Mutating a nanobody against a bacterial DUF4160 protein

The target is a bacterial DUF4160 domain-containing protein: MGKVRRGGYIIVWWAGDHEPRHVHVKTSSGRKLGRLDITAMQGLEGWLPDRKLIEVIQQLKTEGRL

The starting binder is a nanobody, numbered sequentially along its chain: QVQLVESGGGSVQAGGSLRLSCVASGDTSSINVYGWFRQAPGKEREGVAALYILLGTTYYADSVKGRFTVSLDNAKNTVYLQMNSLKPEDTALYYCAATSGTASLKPKPEEYDYWGQGTQVTVSA

Here is the predicted structure of the unmutated complex.
């Protein structure tokens, strides 16, 4: 399990989770956004990430954590 | 602070075309999504189209798919709604809207921070 509090978001993921490869996202205030497909950069529940969330995901990929 | 100003509305016969323009000014680099909404008299405001800036993803309401196209000219900070094969039921006040935050793919008015004053489209039979 990975978990990060960054950029106003709480992001959680599990190794070997089901396709498509995704993370679970909440705001720091606790509002649940849902699952983010990190290849398509689009919410599986039909939502669109803002620029900060995309930056955080890219940082986590660069860090080797995603 | 973002300001949105619509133009291009008017009267047209059924089957005709119009192109709406929405000029954005202010802190436009922060915008994540542009949306087009419409409201007919006595009806609720409905999402017609949206453009997700970062990836170019578009949404269209079923009632307008294949007839309407949303696009952006970054150099002019202008969002367009090309409306073809217009029908009388497309008659409405059309609004441009924008948000800098996360948004639903299907536009919801409460998620949009900035709104224009609207431009009227009237389609006669």
């Amino acid at each position: 399990m990975g978990k990060v509090r960054r950029g106003g978001y709480i992001i959680v993921w599990w190794a070997g989770d089901h396709e498509p490869r995704h993370v679970h996202v909440k705001t720091s205030s606790g509002r649940k956004l849902g699952r983010l497909d990190i290849t398509a950069m689009q919410g599986l529940e039909g939502w669109l990430p803002d620029r900060k969330l995309i930056e955080v995901i890219q940082q986590l990929k660069t860090e080797g954590r995603l | 602070q973002v300001q949105l100003v619509e133009s291009g509305g008017g009267s047209v016969q059924a089957g005709g075309s119009l192109r709406l323009s929405c000029v954005a000014s202010g802190d436009t680099s922060s915008i994540n999504v542009y949306g087009w909404f419409r409201q007919a008299p006595g009806k609720e405001r409905e999402g017609v189209a949206a453009l997700y800036i970062l990836l170019g993803t578009t949404y269209y309401a079923d009632s307008v798919k294949g007839r309407f196209t949303v696009s952006l000219d970054n150099a002019k900070n202008t969002v367009y709604l090309q409306m073809n094969s217009l029908k009388p039921e497309d008659t409405a006040l059309y609004y441009c809207a924008a948000t800098s935050g996360t948004a639903s793919l299907k536009p919801k008015p409460e998620e949009y921070d900035y709104w224009g004053q609207g431009t009227q489209v009237t389609v006669s039979a």

Every structure and outcome here is a computational prediction, and none has been measured in an assay.

What happens with L105Q, in the nanobody's CDR3 loop? L105 lies against target L48 and makes a backbone-to-backbone hydrogen bond with target G46. The mutation is predicted to weaken binding, so the starting design remains the incumbent, the best so far and the base for the next mutant. The mutant cannot be placed reliably on the target, but a polar amide is probably a poor partner for the greasy L48.

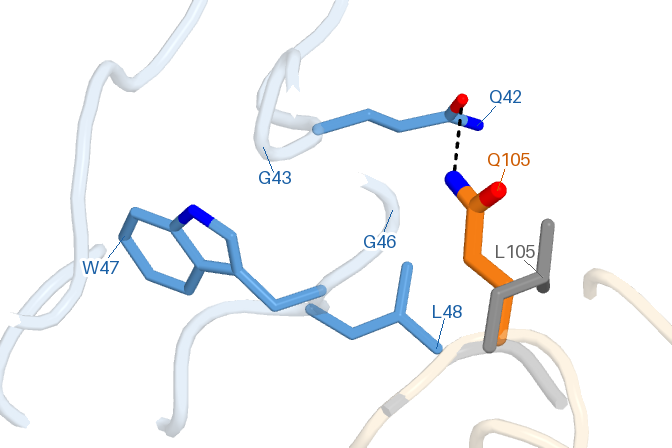
L105Q near target G46, W47 and L48, with the old side chain in gray, the new one in orange and target residues in blue. Only one of the repeated predictions is pictured each time, with dashes for its possible hydrogen bonds; only those that persist from model to model count as bonds in the text.

How does A103F fare in the same loop? A103 hydrogen bonds to target L48, backbone to backbone. Predicted binding weakens, and alanine stays. There is no dependable structure to inspect, though a large ring may crowd a spot where the two backbones need to meet.

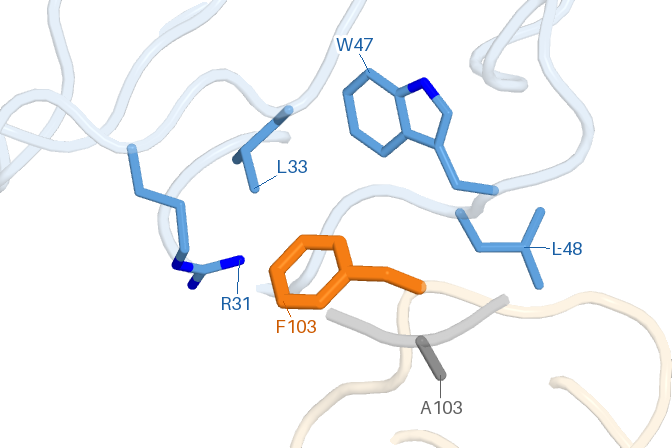
A103F with target R31, L33, W47 and L48.

What about A103G, which strips the methyl group from that partner of target L48? This too is predicted to weaken binding, and the mutant's placement is uncertain. Glycine could form the same hydrogen bond, so the cost may lie in a floppier loop or lost nonpolar surface.

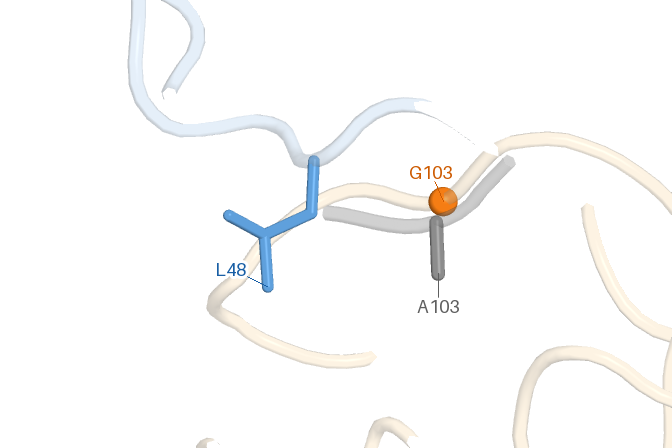
A103G beside target L48.

Does I31L, in CDR1, make a difference? I31 only grazes target R51. The swap is predicted to strengthen binding, and this mutant becomes the incumbent. L31 now hydrogen bonds to R51 through its backbone. Moving the side chain's branch away from the main chain may let the loop settle into that bond.

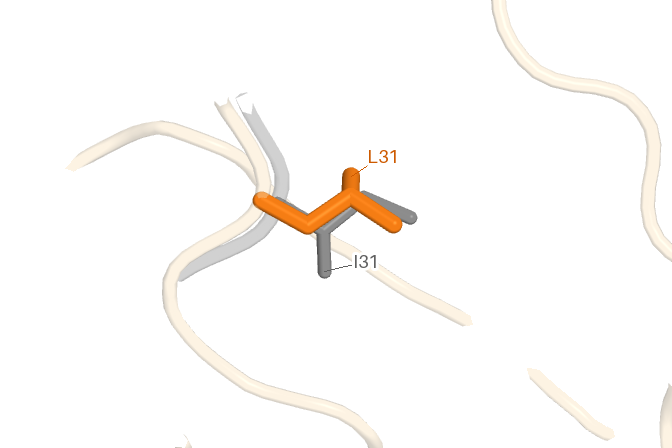
I31L, with no target residue close enough to be drawn.

What does N32S do next door? N32 hydrogen bonds to the backbone of target P49 and rests against target D50. Predicted binding weakens sharply, so asparagine is kept. No trustworthy arrangement of the complex emerges, and a plausible reason is that serine is too short to reproduce the amide's hydrogen bond.

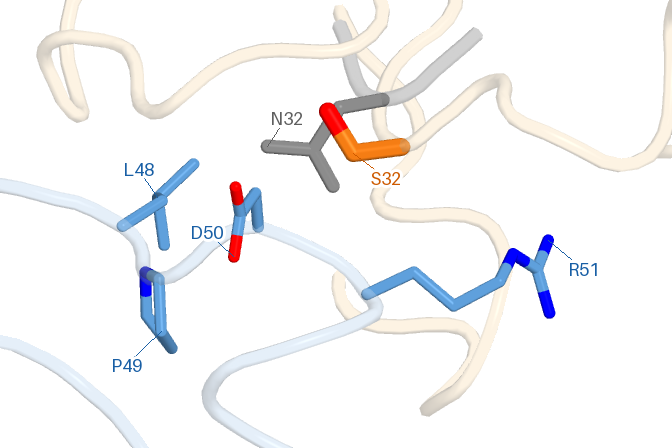
N32S with target L48, P49, D50 and R51.

How does CDR2 respond to Y52L? Y52 leans on target L48 and P49 and hydrogen bonds to the P49 backbone. Leucine is predicted to strengthen binding and joins the incumbent. L52 trades those contacts for one with target I54, in a helix. Elsewhere, nanobody V33 now meets target L48, nanobody L55 reaches target I54, and nanobody L105 settles against target G46. Removing the ring seems to let the surfaces fit more closely, outweighing the lost hydrogen bond.

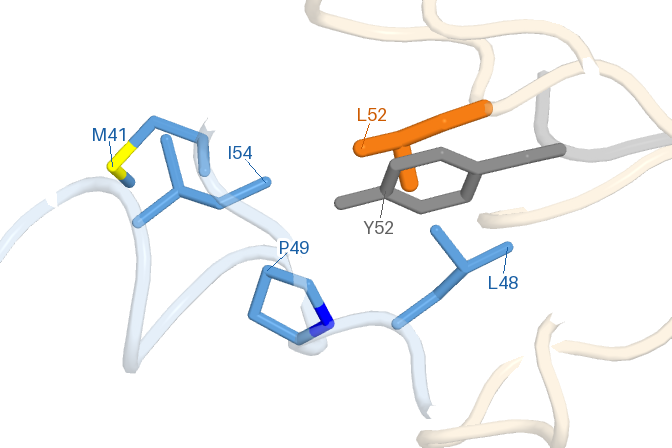
Y52L with target M41, L48, P49 and I54.

What if L31Y puts a ring in CDR1? L31 engages target R51 through a backbone hydrogen bond. Predicted binding is about the same, and the incumbent keeps leucine. Y31 makes the same bond, while nanobody L52 picks up a contact with target L48. This suggests that the backbone makes the useful contact at position 31, with little to gain from extra bulk.

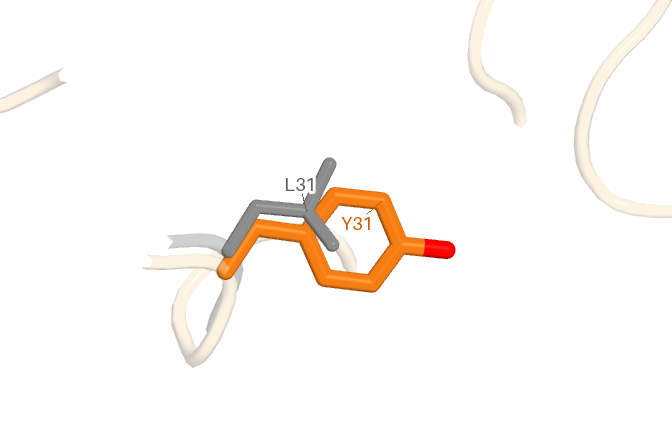
L31Y, with no target residue near enough to be shown.

How does L52V compare? It shortens the leucine that sits against target I54. The mutation is predicted to weaken binding and is dropped. V52 touches target L48 instead of I54, so valine probably lacks the reach to engage the helix.

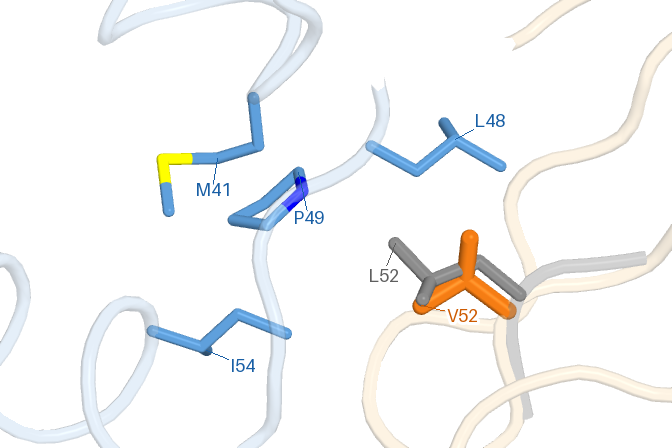
L52V among target M41, L48, P49 and I54.

What comes of making T102V and L105V together in CDR3? T102 contacts target P49 and D50, while L105 touches target G46 and L48 and shares a backbone hydrogen bond with G46. The pair is predicted to strengthen binding, and both mutations enter the incumbent. The valines keep all those contacts, and V105 adds target W47. Compact nonpolar side chains may suit this target loop, but neither mutation is tested alone, so the credit cannot be divided.

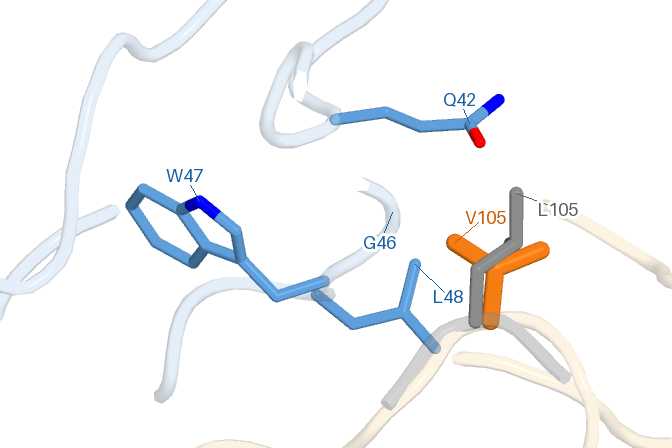
L105V with target Q42, G46, W47 and L48.

Between those valines, what does S104F do? S104 makes only glancing contact with target G46, W47 and L48. Binding is predicted to weaken greatly, and serine stays. The mutant has no reliable placement. Its ring may disturb the backbone hydrogen bonds made on either side, by nanobody residues 103 and 105.

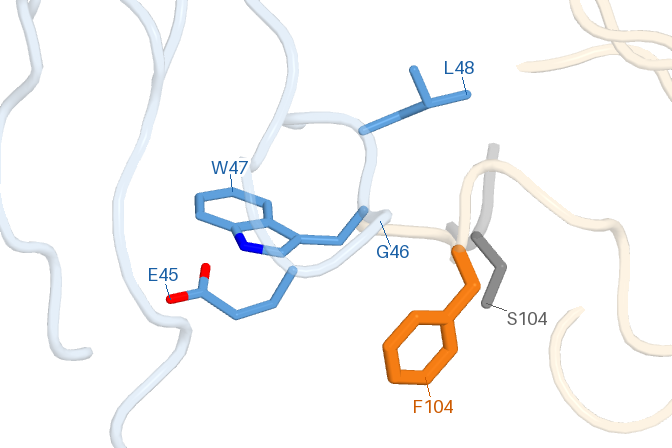
S104F with target E45, G46, W47 and L48.

Does G101S change anything? G101 just brushes target D50. Predicted binding holds roughly steady, so the incumbent retains glycine. S101 is just as marginal a contact for D50, which suggests that a small side chain fits here but finds little to do.

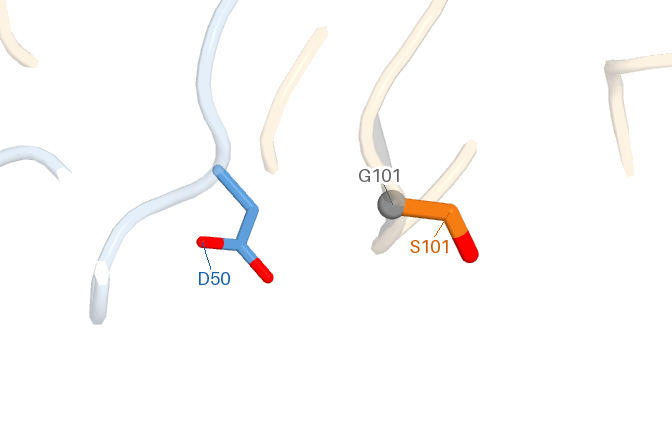
G101S beside target D50.

Back in CDR2, what is the effect of L54T? The nanobody's L54 rests on the target's I54. Threonine is predicted to weaken binding and is not kept. T54 still touches I54, so no lost partner explains the result. A shorter, partly polar side chain presumably covers that hydrophobic residue less well.

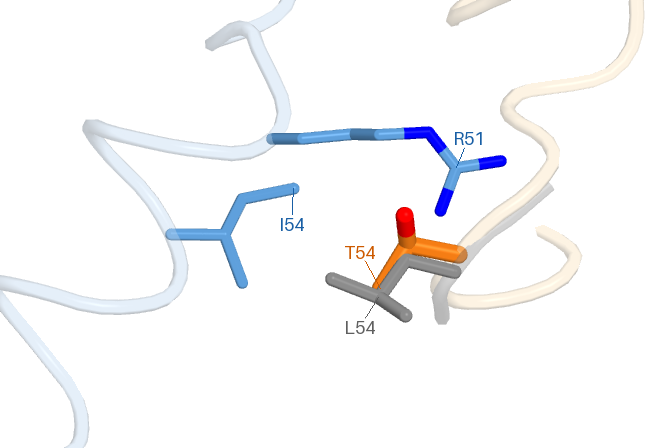
Nanobody L54T with target R51 and I54.

What about L52I, which changes shape without changing size? L52 is nestled against target I54. Predicted binding weakens by a wide margin, and leucine remains. Like valine, I52 contacts target L48 in place of I54. Both branch right next to the backbone, which may steer them away from the helix, although the contacts do not explain why isoleucine costs more.

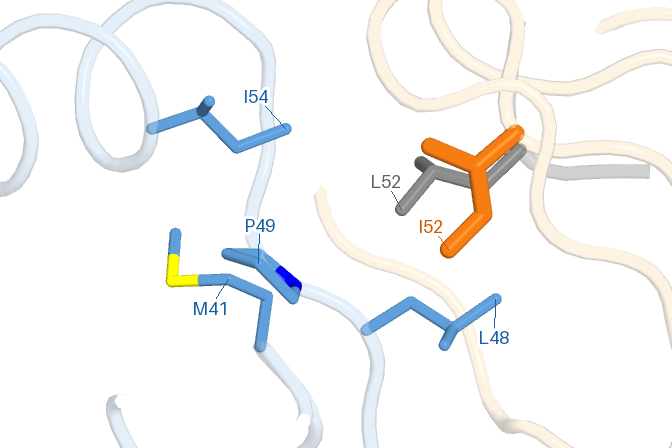
L52I with target M41, L48, P49 and I54.

How does CDR3 take S100Y? S100 sits at the fringe of the interface, scarcely meeting target D50. The mutation is predicted to weaken binding severely and is discarded. With the mutant's position unresolved, one can only suspect that tyrosine crowds the interface or reshapes the loop.

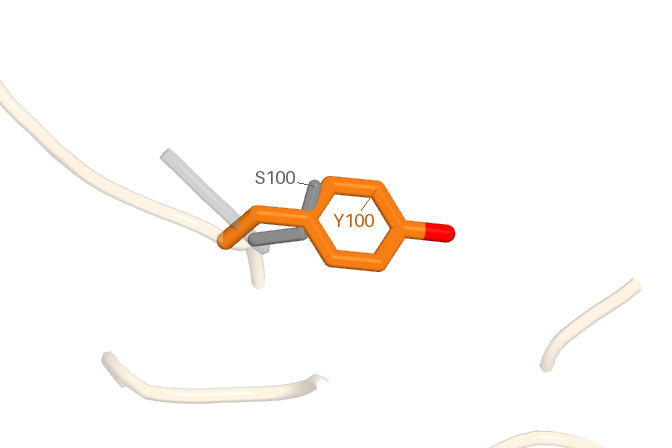
S100Y laid onto the earlier design's pose, with no target residue close enough to be drawn.

What does L55Y bring to CDR2? L55 spans target M41 and I54, both hydrophobic. Binding is predicted to weaken markedly, so leucine stays. Y55 keeps M41, loses I54 and hydrogen bonds to target Q58, while nanobody L54 gains a contact with target R51. These additions apparently cannot replace leucine's fit across the two nonpolar side chains.

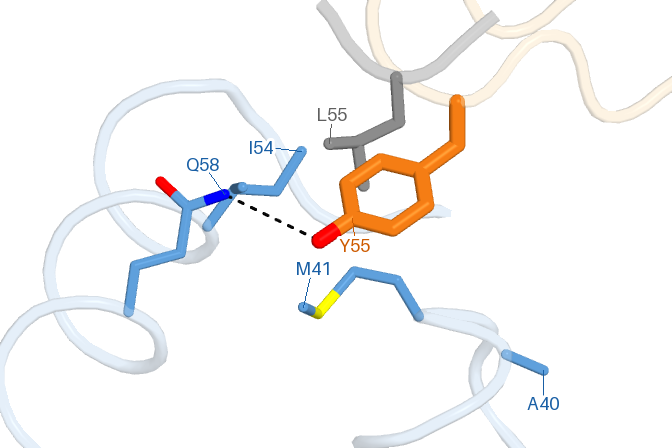
L55Y with target A40, M41, I54 and Q58.

What happens when G101P and A103R arrive together? G101 skims target D50, and A103 pairs its backbone with that of target L48. The double mutation is predicted to weaken binding drastically, and neither change is kept. The complex cannot be modelled with confidence. Proline may constrain the loop, or the long, charged arginine may sit badly by L48, but the two effects cannot be separated.

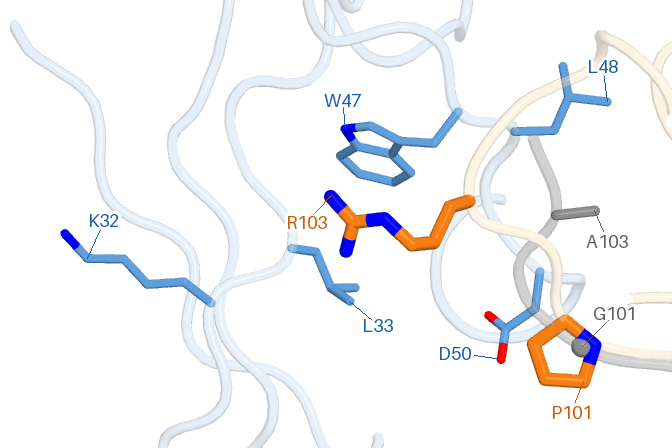
A103R and G101P laid onto the earlier design's pose, with target K32, L33, W47, L48 and D50.

And A103V? Alanine's contact is still its backbone hydrogen bond with target L48. Valine is predicted to strengthen binding, making this mutant the incumbent. V103 keeps the bond and also presses against L48. Given the results for glycine and phenylalanine, the site seems to favor a nonpolar group big enough to touch L48 yet small enough to let the backbones meet.

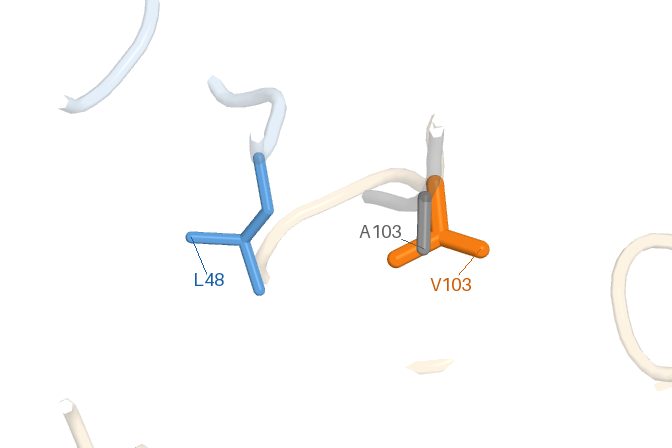
A103V beside target L48.

What if V103T exchanges one methyl group for a hydroxyl? V103 has both a packing contact and a backbone hydrogen bond with target L48. Predicted binding weakens steeply, and valine stays. No reliable geometry is available, but because the two residues have nearly the same shape, polarity next to L48 is the likely problem.

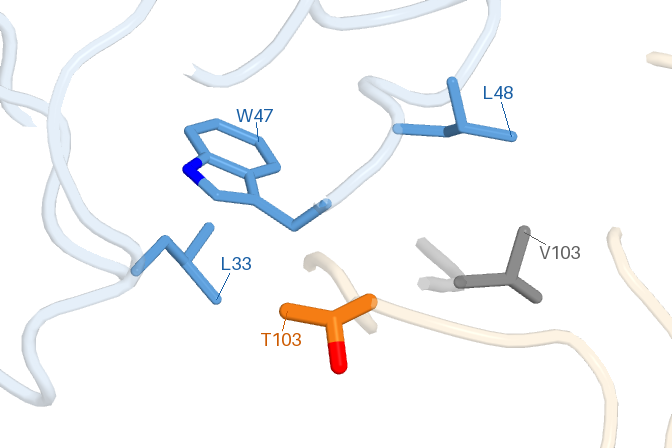
V103T with target L33, W47 and L48.

How does N32E fare? N32 hydrogen bonds to the backbone of target P49 and lies alongside target D50. Glutamate is predicted to weaken binding greatly, leaving the incumbent unchanged. The mutant's placement is uncertain, but a charged glutamate cannot donate a hydrogen bond to P49 and may repel D50. Together with the serine result, this points to a need for asparagine's particular length and chemistry.

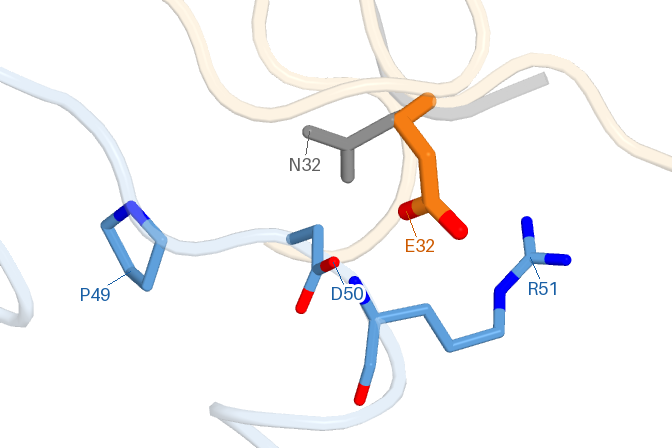
N32E with target P49, D50 and R51.

The best design overall carries I31L, Y52L, T102V, A103V and L105V. It is predicted to bind far more strongly than the starting nanobody, with moderate confidence in the modelled interface.

Its sequence is: QVQLVESGGGSVQAGGSLRLSCVASGDTSSLNVYGWFRQAPGKEREGVAALLILLGTTYYADSVKGRFTVSLDNAKNTVYLQMNSLKPEDTALYYCAATSGVVSVKPKPEEYDYWGQGTQVTVSA

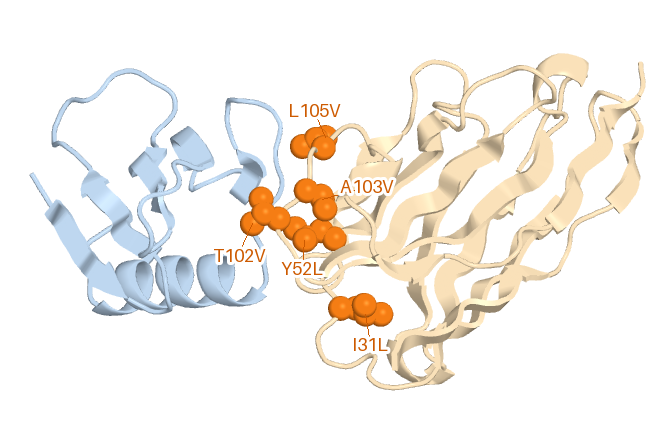
The whole final complex, with the target in pale blue, the nanobody in pale orange and the side chains that differ from the start as orange spheres.

The predictions favor a binder that follows the target's backbone from G46 to P49 while covering the hydrophobic side chains nearby. In CDR3, positions 103 and 105 make backbone hydrogen bonds with target L48 and G46, and compact nonpolar residues do well: valines at 102, 103 and 105 together cover target G46 through D50. The evidence is clearest for V103, since the other two arrive as a pair. In CDR1, asparagine is favored at 32 for its bond to target P49, while either leucine or tyrosine at 31 supports a backbone bond to target R51. In CDR2, leucines at 52, 54 and 55 gather around target I54, with L55 also covering target M41.

On the nanobody, the predictions disfavor polar replacements at 54, 103 and 105, aromatic rings at 52, 55, 100, 103 and 104, glycine at 103, and serine or glutamate at 32. Even among nonpolar residues they are selective about shape, preferring valine at 103 but leucine over both valine and isoleucine at 52.